# Editing a minibinder against a GatB/YqeY domain

Our target was a GatB/YqeY domain-containing protein from a Chloroflexia bacterium.

Target sequence: MSNQTRGTGTIAARLTEDMKEAMRSGDTVSRDTLRYLLAGLKNATIANGGTLDEDGERASLSRQAKQFRQSIEQFEAAGRDDLAGREKGQLQVLERYLPAGIDDDALRTLVTAVADEVGATGPKDMKSVMPVALERAGEGADGRRVNAIVREILAARS

Starting binder, 63 residues: MRPLSELTEAEQDRALRPRAKAWIRANLPHVDPDKVEPGLFSHLLHQHALDGGADEYDREARA

Predicted structure:
Amino acid sequence: MSNQTRGTGTIAARLTEDMKEAMRSGDTVSRDTLRYLLAGLKNATIANGGTLDEDGERASLSRQAKQFRQSIEQFEAAGRDDLAGREKGQLQVLERYLPAGIDDDALRTLVTAVADEVGATGPKDMKSVMPVALERAGEGADGRRVNAIVREILAARS
Amino acid sequence: MRPLSELTEAEQDRALRPRAKAWIRANLPHVDPDKVEPGLFSHLLHQHALDGGADEYDREARA
Repeated sequence: MSNQTRGTGTIAARLTEDMKEAMRSGDTVSRDTLRYLLAGLKNATIANGGTLDEDGERASLSRQAKQFRQSIEQFEAAGRDDLAGREKGQLQVLERYLPAGIDDDALRTLVTAVADEVGATGPKDMKSVMPVALERAGEGADGRRVNAIVREILAARS
Repeated sequence: MRPLSELTEAEQDRALRPRAKAWIRANLPHVDPDKVEPGLFSHLLHQHALDGGADEYDREARA
């Protein structure tokens, strides 16, 4: 058990192998994207004192994903759909290495089940529903999405 | 003024910062480059602003 926690990280190994495959297949977009992601992981490793476990790798990739989403927003606001489109393609590559998000319909189903279990009847029951919904959604949804869905479901019950 | 290949990563970022700001002004006119969060700034620098800016810097370094 103990020798499995050292800081090389398995996501960096996956990125490296997939970059080699992209080189072999001539997929230059994937190759260049993966190289950029590996550079980001290398920088995060250095910033963490020379080691980074898999949770740290996911956190680094999640920060990079946020940066891609922010740049997409700025490019779209500037009418630069050419730049936004390129960023979106690269973000799709990155997202292969992060957990899949839960869609809104699945999240509504989850929240409805939680509300039923705790006996929620309206918005006054937010504090009973939110902690359980957050726990069950886990990494599948951020807290703002969960809050919005819980408010929606509870408002429909009042 | 030394070529980029002789600079540390931090030195490269500082040397290219004015070119990155110029790129942001040209391509994202609604954005104040001095108020961009560091992570987004570095992302824009490395993903977009280096095309041409690194070559221009190295030409000036040789002059």

Every structure and outcome here was predicted by computation, and none was measured in an experiment.

The site was largely helical, with the target's aromatic Tyr36, Phe68 and Phe75 set among polar residues such as Gln74, Arg86, Glu87 and Gln90. The binder met it with two helices and the loop between them. Each variant was compared with the parent sequence, meaning the best design up to that point.

## 1. Glu37→Trp and Leu44→Met

With Glu37→Trp and Leu44→Met, the modelled interface deteriorated sharply. In the binder, loop residue Glu37 had only grazed the target's Gln70, while Leu44 in helix 2 lay against Phe75. The variant had no reliable placement, and we could not blame either edit alone.

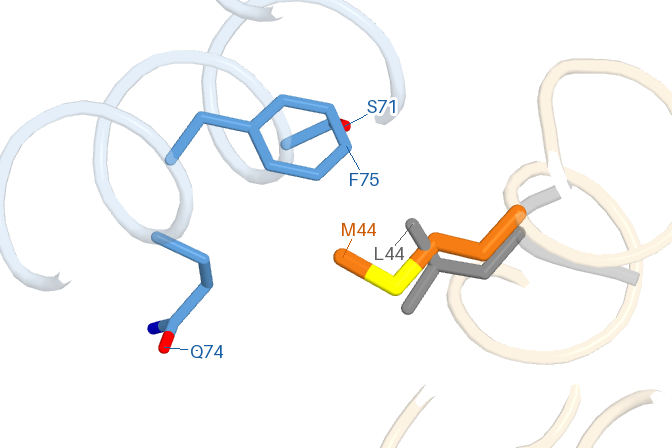
Leu44→Met near the target's Ser71, Gln74 and Phe75, with the old side chain gray, the new one orange and target residues blue. Here and below, any dashes link polar atoms that lie close in one sampled model; only those that persist from model to model count as bonds in the text.

## 2. Leu28→Ser

Leu28→Ser improved the modelled interface and was carried forward. The smaller loop residue kept the target's Phe75 but let go of Gln74. Elsewhere, the binder's His46 took over from His43 and Gln47 in touching the target's Tyr36, and Asn27 reached Leu83. The gain may have come from this resettling more than from serine itself.

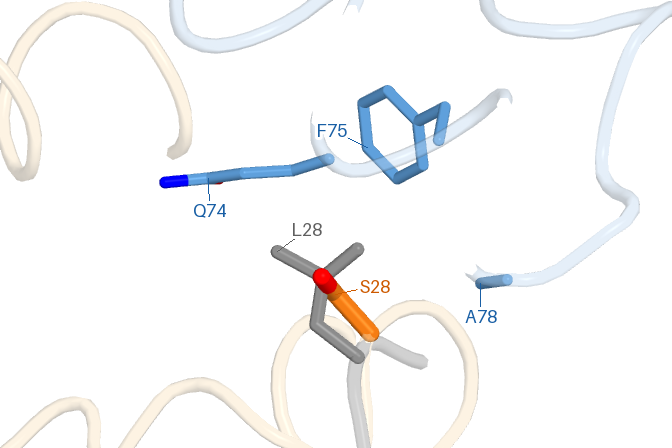
Leu28→Ser beside the target's Gln74, Phe75 and Ala78.

## 3. His46→Arg

The modelled interface deteriorated with His46→Arg in helix 2. Both side chains touched the target's Tyr36, so the contacts offered no explanation. Perhaps a compact ring suited that aromatic neighbor better than a flexible, charged chain.

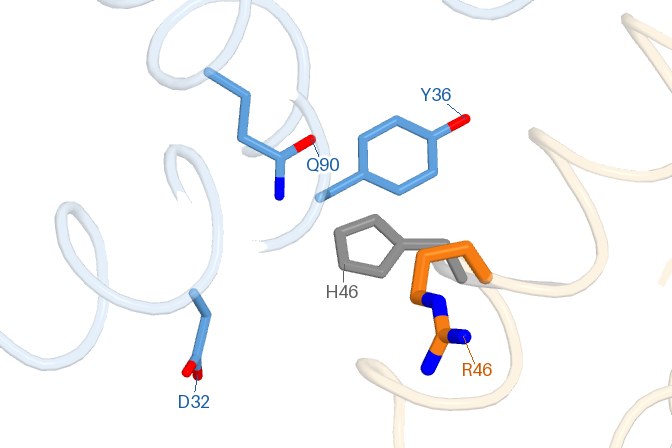
His46→Arg with the target's Asp32, Tyr36 and Gln90.

## 4. Gly39→Tyr and His43→Asp

Next came Gly39→Tyr with His43→Asp, and the modelled interface deteriorated badly. The binder's Gly39 had just brushed the target's Gln67, while His43 contacted Gln67 and Phe68 and hydrogen-bonded to Glu87. No dependable pose remained. Aspartate may have repelled Glu87, or tyrosine may have lacked room.

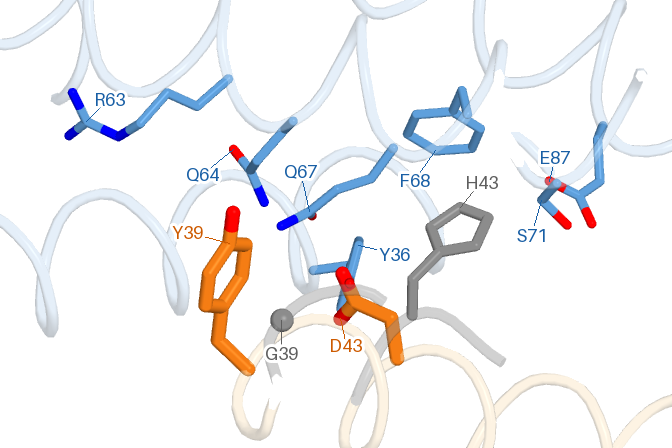
His43→Asp and Gly39→Tyr laid onto the parent's pose, near the target's Tyr36, Gln67, Phe68 and Glu87.

## 5. His46→Pro and Gln47→His

Pairing His46→Pro with Gln47→His caused a large deterioration in the modelled interface. The binder's Gln47 had hydrogen-bonded to the target's Arg86 and Gln90, and His46 had rested on Tyr36. The variant could not be placed convincingly. Proline tends to disrupt helices, though losing the glutamine could also have mattered.

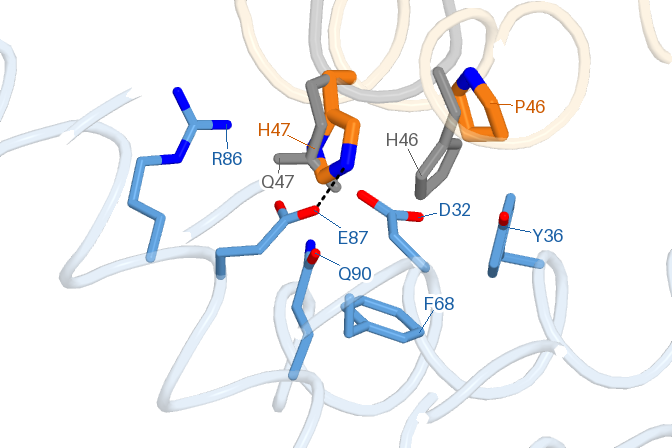
Gln47→His and His46→Pro near the target's Tyr36, Arg86, Glu87 and Gln90.

## 6. Asn27→Lys and His46→Phe

With Asn27→Lys and His46→Phe, the modelled interface improved, and both edits entered the parent sequence. In helix 1, Lys27 still touched the target's Leu83 but traded a hydrogen bond to Arg80 for a nearby like charge. Phe46 kept the contact with Tyr36. Better aromatic packing was a plausible reason, though neither edit was tested alone.

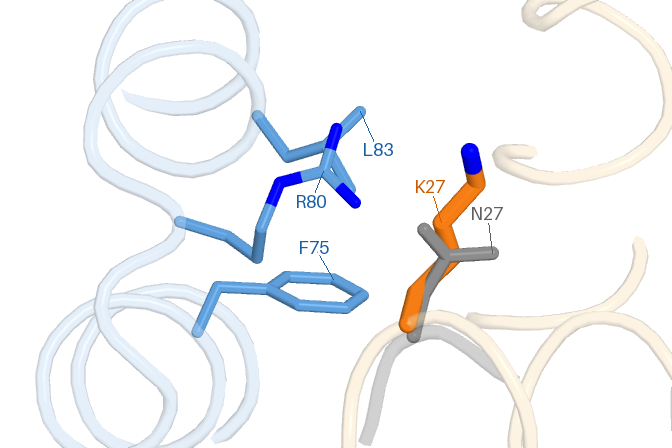
Asn27→Lys beside the target's Phe75, Arg80 and Leu83.

## 7. Trp23→Tyr and Phe46→Ile

The modelled interface deteriorated steeply under Trp23→Tyr and Phe46→Ile. The binder's Trp23, in helix 1, had covered the target's Phe75 and Leu83, and Phe46 had met Tyr36. Both replacements offered less flat surface, which may explain why no credible pose emerged.

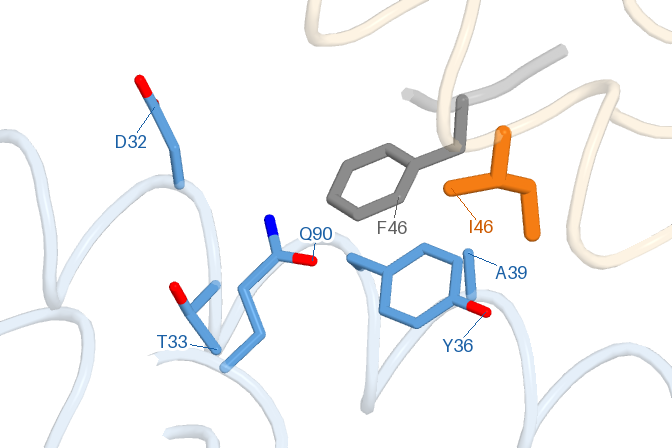
Phe46→Ile near the target's Asp32, Thr33 and Tyr36.

## 8. Phe46→Ile and Gln47→Phe

Combining Phe46→Ile with Gln47→Phe made the modelled interface deteriorate severely, leaving its geometry uncertain. The binder gave up its ring against the target's Tyr36, and phenylalanine at 47 could not reproduce glutamine's side-chain hydrogen bonds to Arg86 and Gln90. Either loss might have been enough.

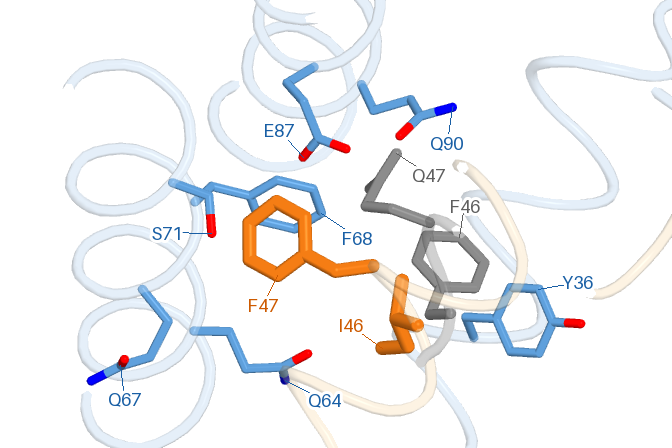
Gln47→Phe and Phe46→Ile near the target's Tyr36, Phe68, Glu87 and Gln90.

## 9. Ser28→Leu and Gly53→Leu

For Ser28→Leu with Gly53→Leu, the modelled interface deteriorated greatly, with no trustworthy pose. The binder's Ser28 had touched the target's Gln74 and Phe75, whereas Gly53 in helix 3 had no stable partner. Since the starting design accommodated Leu28, we might suspect that replacing glycine disturbed the binder's fold.

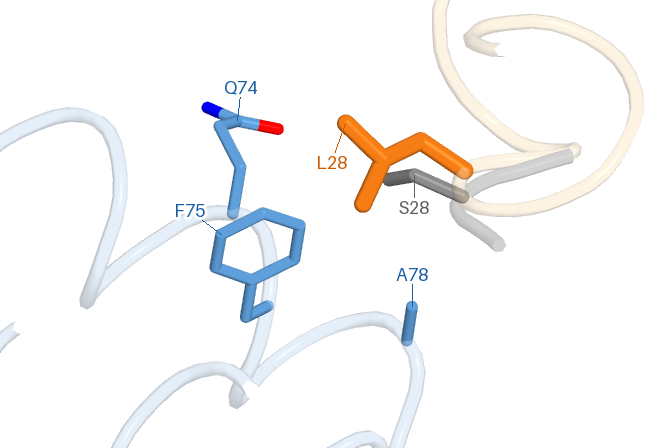
Ser28→Leu beside the target's Gln74, Phe75 and Ala78.

## 10. Phe46→Leu and Gln47→Tyr

A large deterioration of the modelled interface followed Phe46→Leu and Gln47→Tyr. The variant found no settled position. Leucine removed the ring facing the target's Tyr36, and tyrosine, despite its hydroxyl, probably could not match glutamine's geometry beside Arg86 and Gln90.

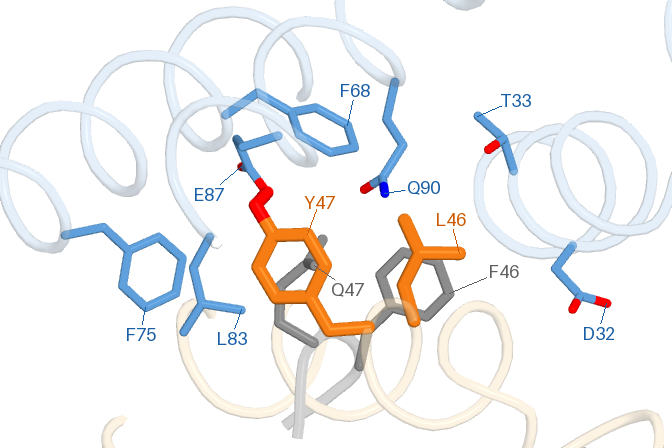
Gln47→Tyr and Phe46→Leu near the target's Phe68, Phe75, Glu87 and Gln90.

## 11. Gln47→Arg

On its own, Gln47→Arg made the modelled interface deteriorate sharply. Arginine might have paired with the target's Glu87, but it also brought positive charge toward Arg86, and no reliable pose was found. This suggested that the position needed glutamine's size and neutral amide.

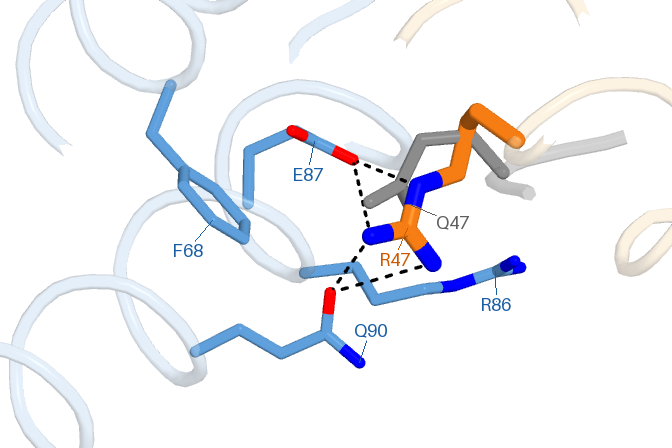
Gln47→Arg among the target's Phe68, Arg86, Glu87 and Gln90.

## 12. Ser28→Ile and His43→Thr

Ser28→Ile and His43→Thr together improved the modelled interface, giving a new parent sequence. Ile28 added the target's Ala78 to its Gln74 and Phe75 contacts. Thr43 left Gln67 and Glu87, kept Phe68, and hydrogen-bonded to Tyr36, including through the backbone.

Nearby, the binder's Ser42 gained a hydrogen bond to Tyr36, Phe46 reached Phe68, and Gln47 reached Phe75. A smaller residue at 43 may have let helix 2 settle closer, but the edits shared the credit.

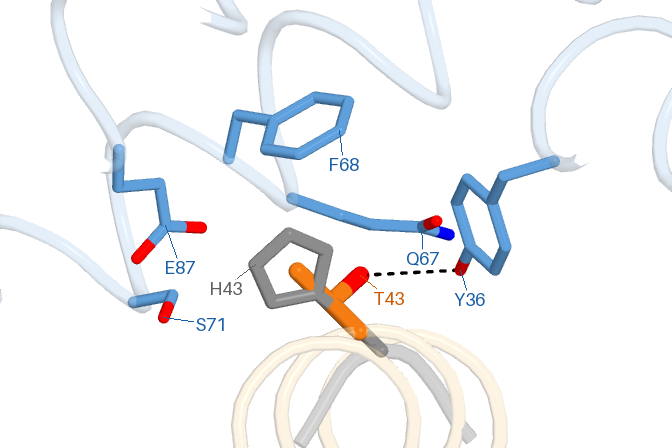
His43→Thr with the target's Tyr36, Gln67, Phe68, Ser71 and Glu87.

## 13. Leu40→Ala and Leu44→Phe

The modelled interface deteriorated heavily with Leu40→Ala and Leu44→Phe, both in helix 2. Leu40 had lain against the target's Gln70 and Ser71, whereas alanine merely skimmed Gln67. Phe44 spread from Phe75 onto Ser71 and Gln74, while the binder's Ile28 lost Gln74. The larger ring apparently could not compensate.

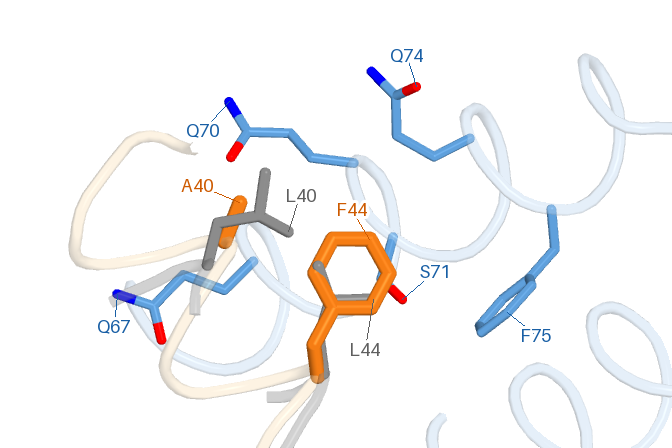
Leu44→Phe and Leu40→Ala along the target's Gln70, Ser71, Gln74 and Phe75.

## 14. Phe46→Arg

Phe46→Arg brought a severe deterioration of the modelled interface. The binder's ring had spanned the target's Asp32, Tyr36 and Phe68, and arginine yielded no convincing pose. Any attraction to Asp32 seemed a poor exchange for aromatic packing.

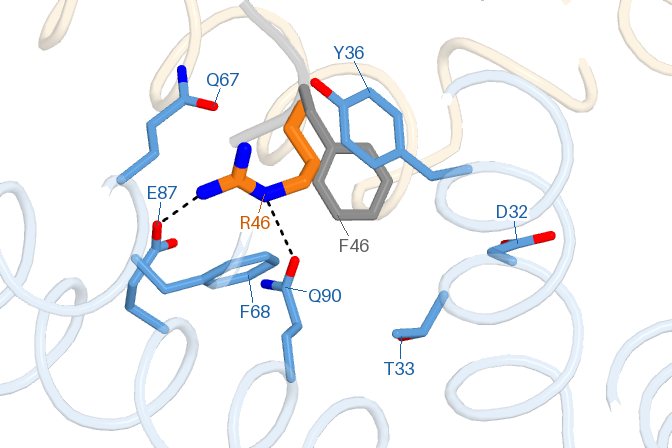
Phe46→Arg near the target's Asp32, Thr33, Tyr36 and Phe68.

## 15. Ser42→Asp and Gln47→Leu

With Ser42→Asp and Gln47→Leu, the modelled interface deteriorated a great deal. Asp42 lost serine's hydrogen bond to the target's Tyr36. Leu47 still touched Glu87 but lost Phe75 and the hydrogen bonds to Arg86 and Gln90. These losses probably outweighed a new contact between the binder's Thr43 and the target's Gln67.

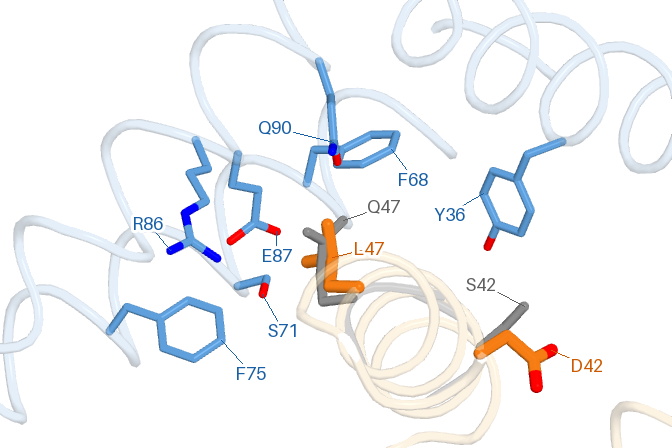
Gln47→Leu and Ser42→Asp near the target's Tyr36, Arg86, Glu87 and Gln90.

## 16. Leu44→Phe

Leu44→Phe alone left the modelled interface essentially unchanged, so leucine stayed. The ring again added the target's Ser71 and Gln74 to Phe75, without evident benefit. That pointed to Leu40→Ala as the main problem in variant 13, at least alongside Phe44.

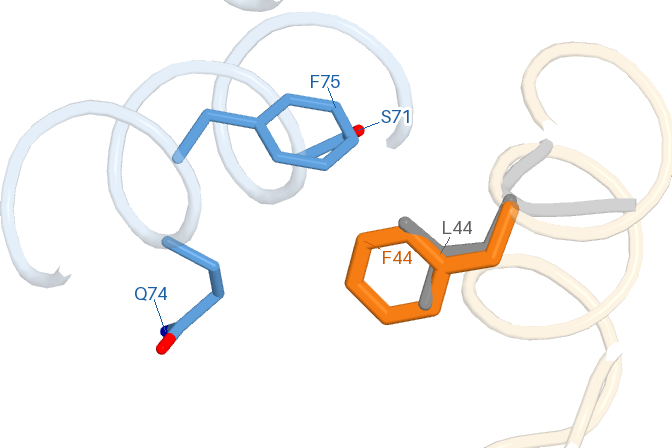
Leu44→Phe against the target's Ser71, Gln74 and Phe75.

## 17. Thr43→Val and Asp51→Asn

The modelled interface improved with Thr43→Val and Asp51→Asn, and both were kept. Valine gave up threonine's side-chain hydrogen bond but retained the backbone bond to the target's Tyr36, nestling among Tyr36, Gln67, Phe68 and Ser71.

In the loop after helix 2, Asn51 exchanged a salt bridge to the target's Arg86 for a hydrogen bond and packing against Arg86 and Leu83. The binder's Phe46 also reached Thr33. Broader packing may have repaid the lost polar interactions.

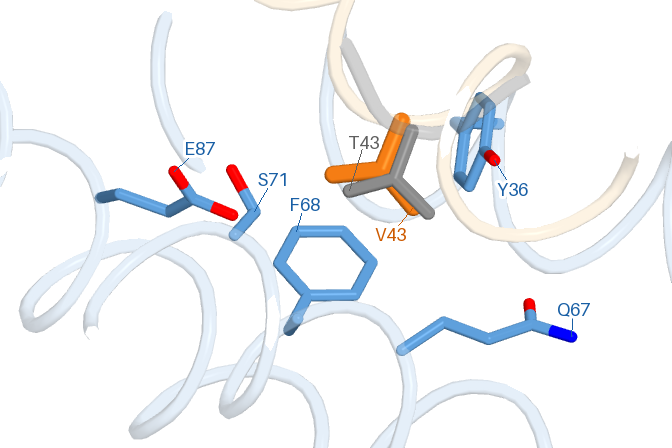
Thr43→Val among the target's Tyr36, Gln67, Phe68, Ser71 and Glu87.

## 18. Leu40→Gln and Asn51→Asp

Leu40→Gln with Asn51→Asp made the modelled interface deteriorate. Gln40 still touched the target's Gln70 and Ser71, and Asp51 restored the Arg86 salt bridge while losing Leu83. The binder's Gln47 gained a backbone hydrogen bond to Arg86, but Val43 lost Tyr36 and Ser71, and Phe46 lost Thr33. Once more, packing seemed to matter more than the charge pair.

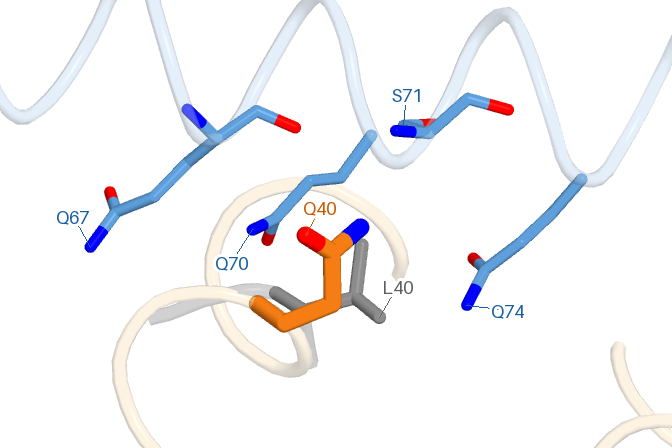
Leu40→Gln near the target's Gln67, Gln70, Ser71 and Gln74.

## What the predictions favored

Variant 17 was the best overall, with a confidently modelled interface that was greatly improved over the start. It carried Asn27→Lys, Leu28→Ile, His43→Val, His46→Phe and Asp51→Asn.

Final sequence: MRPLSELTEAEQDRALRPRAKAWIRAKIPHVDPDKVEPGLFSVLLFQHALNGGADEYDREARA

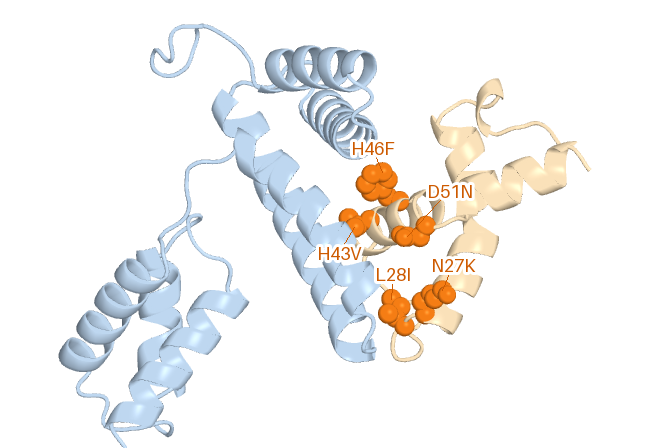
The final complex, with the target pale blue, the binder pale orange and side chains that differ from the start as orange spheres.

For this target, the predictions favored covering two aromatic patches. Around the target's Tyr36 and Phe68, the binder did best with a small, branched residue at 43, an aromatic ring at 46 and a hydrogen-bonding serine at 42. Around Phe75, it used hydrophobic Trp23, Ile28 and Leu44, with phenylalanine tolerated at 44. Leu40 supplied nonpolar bulk against Gln70 and Ser71.

Along the target's Arg86, Glu87 and Gln90, the predictions favored neutral amides at binder positions 47 and 51. Every variant replacing Gln47 fared far worse. They argued against arginine at 46 or 47 and, less directly because the edits were paired, against proline in helix 2, aspartate at 42 or 43, and shrinking Leu40.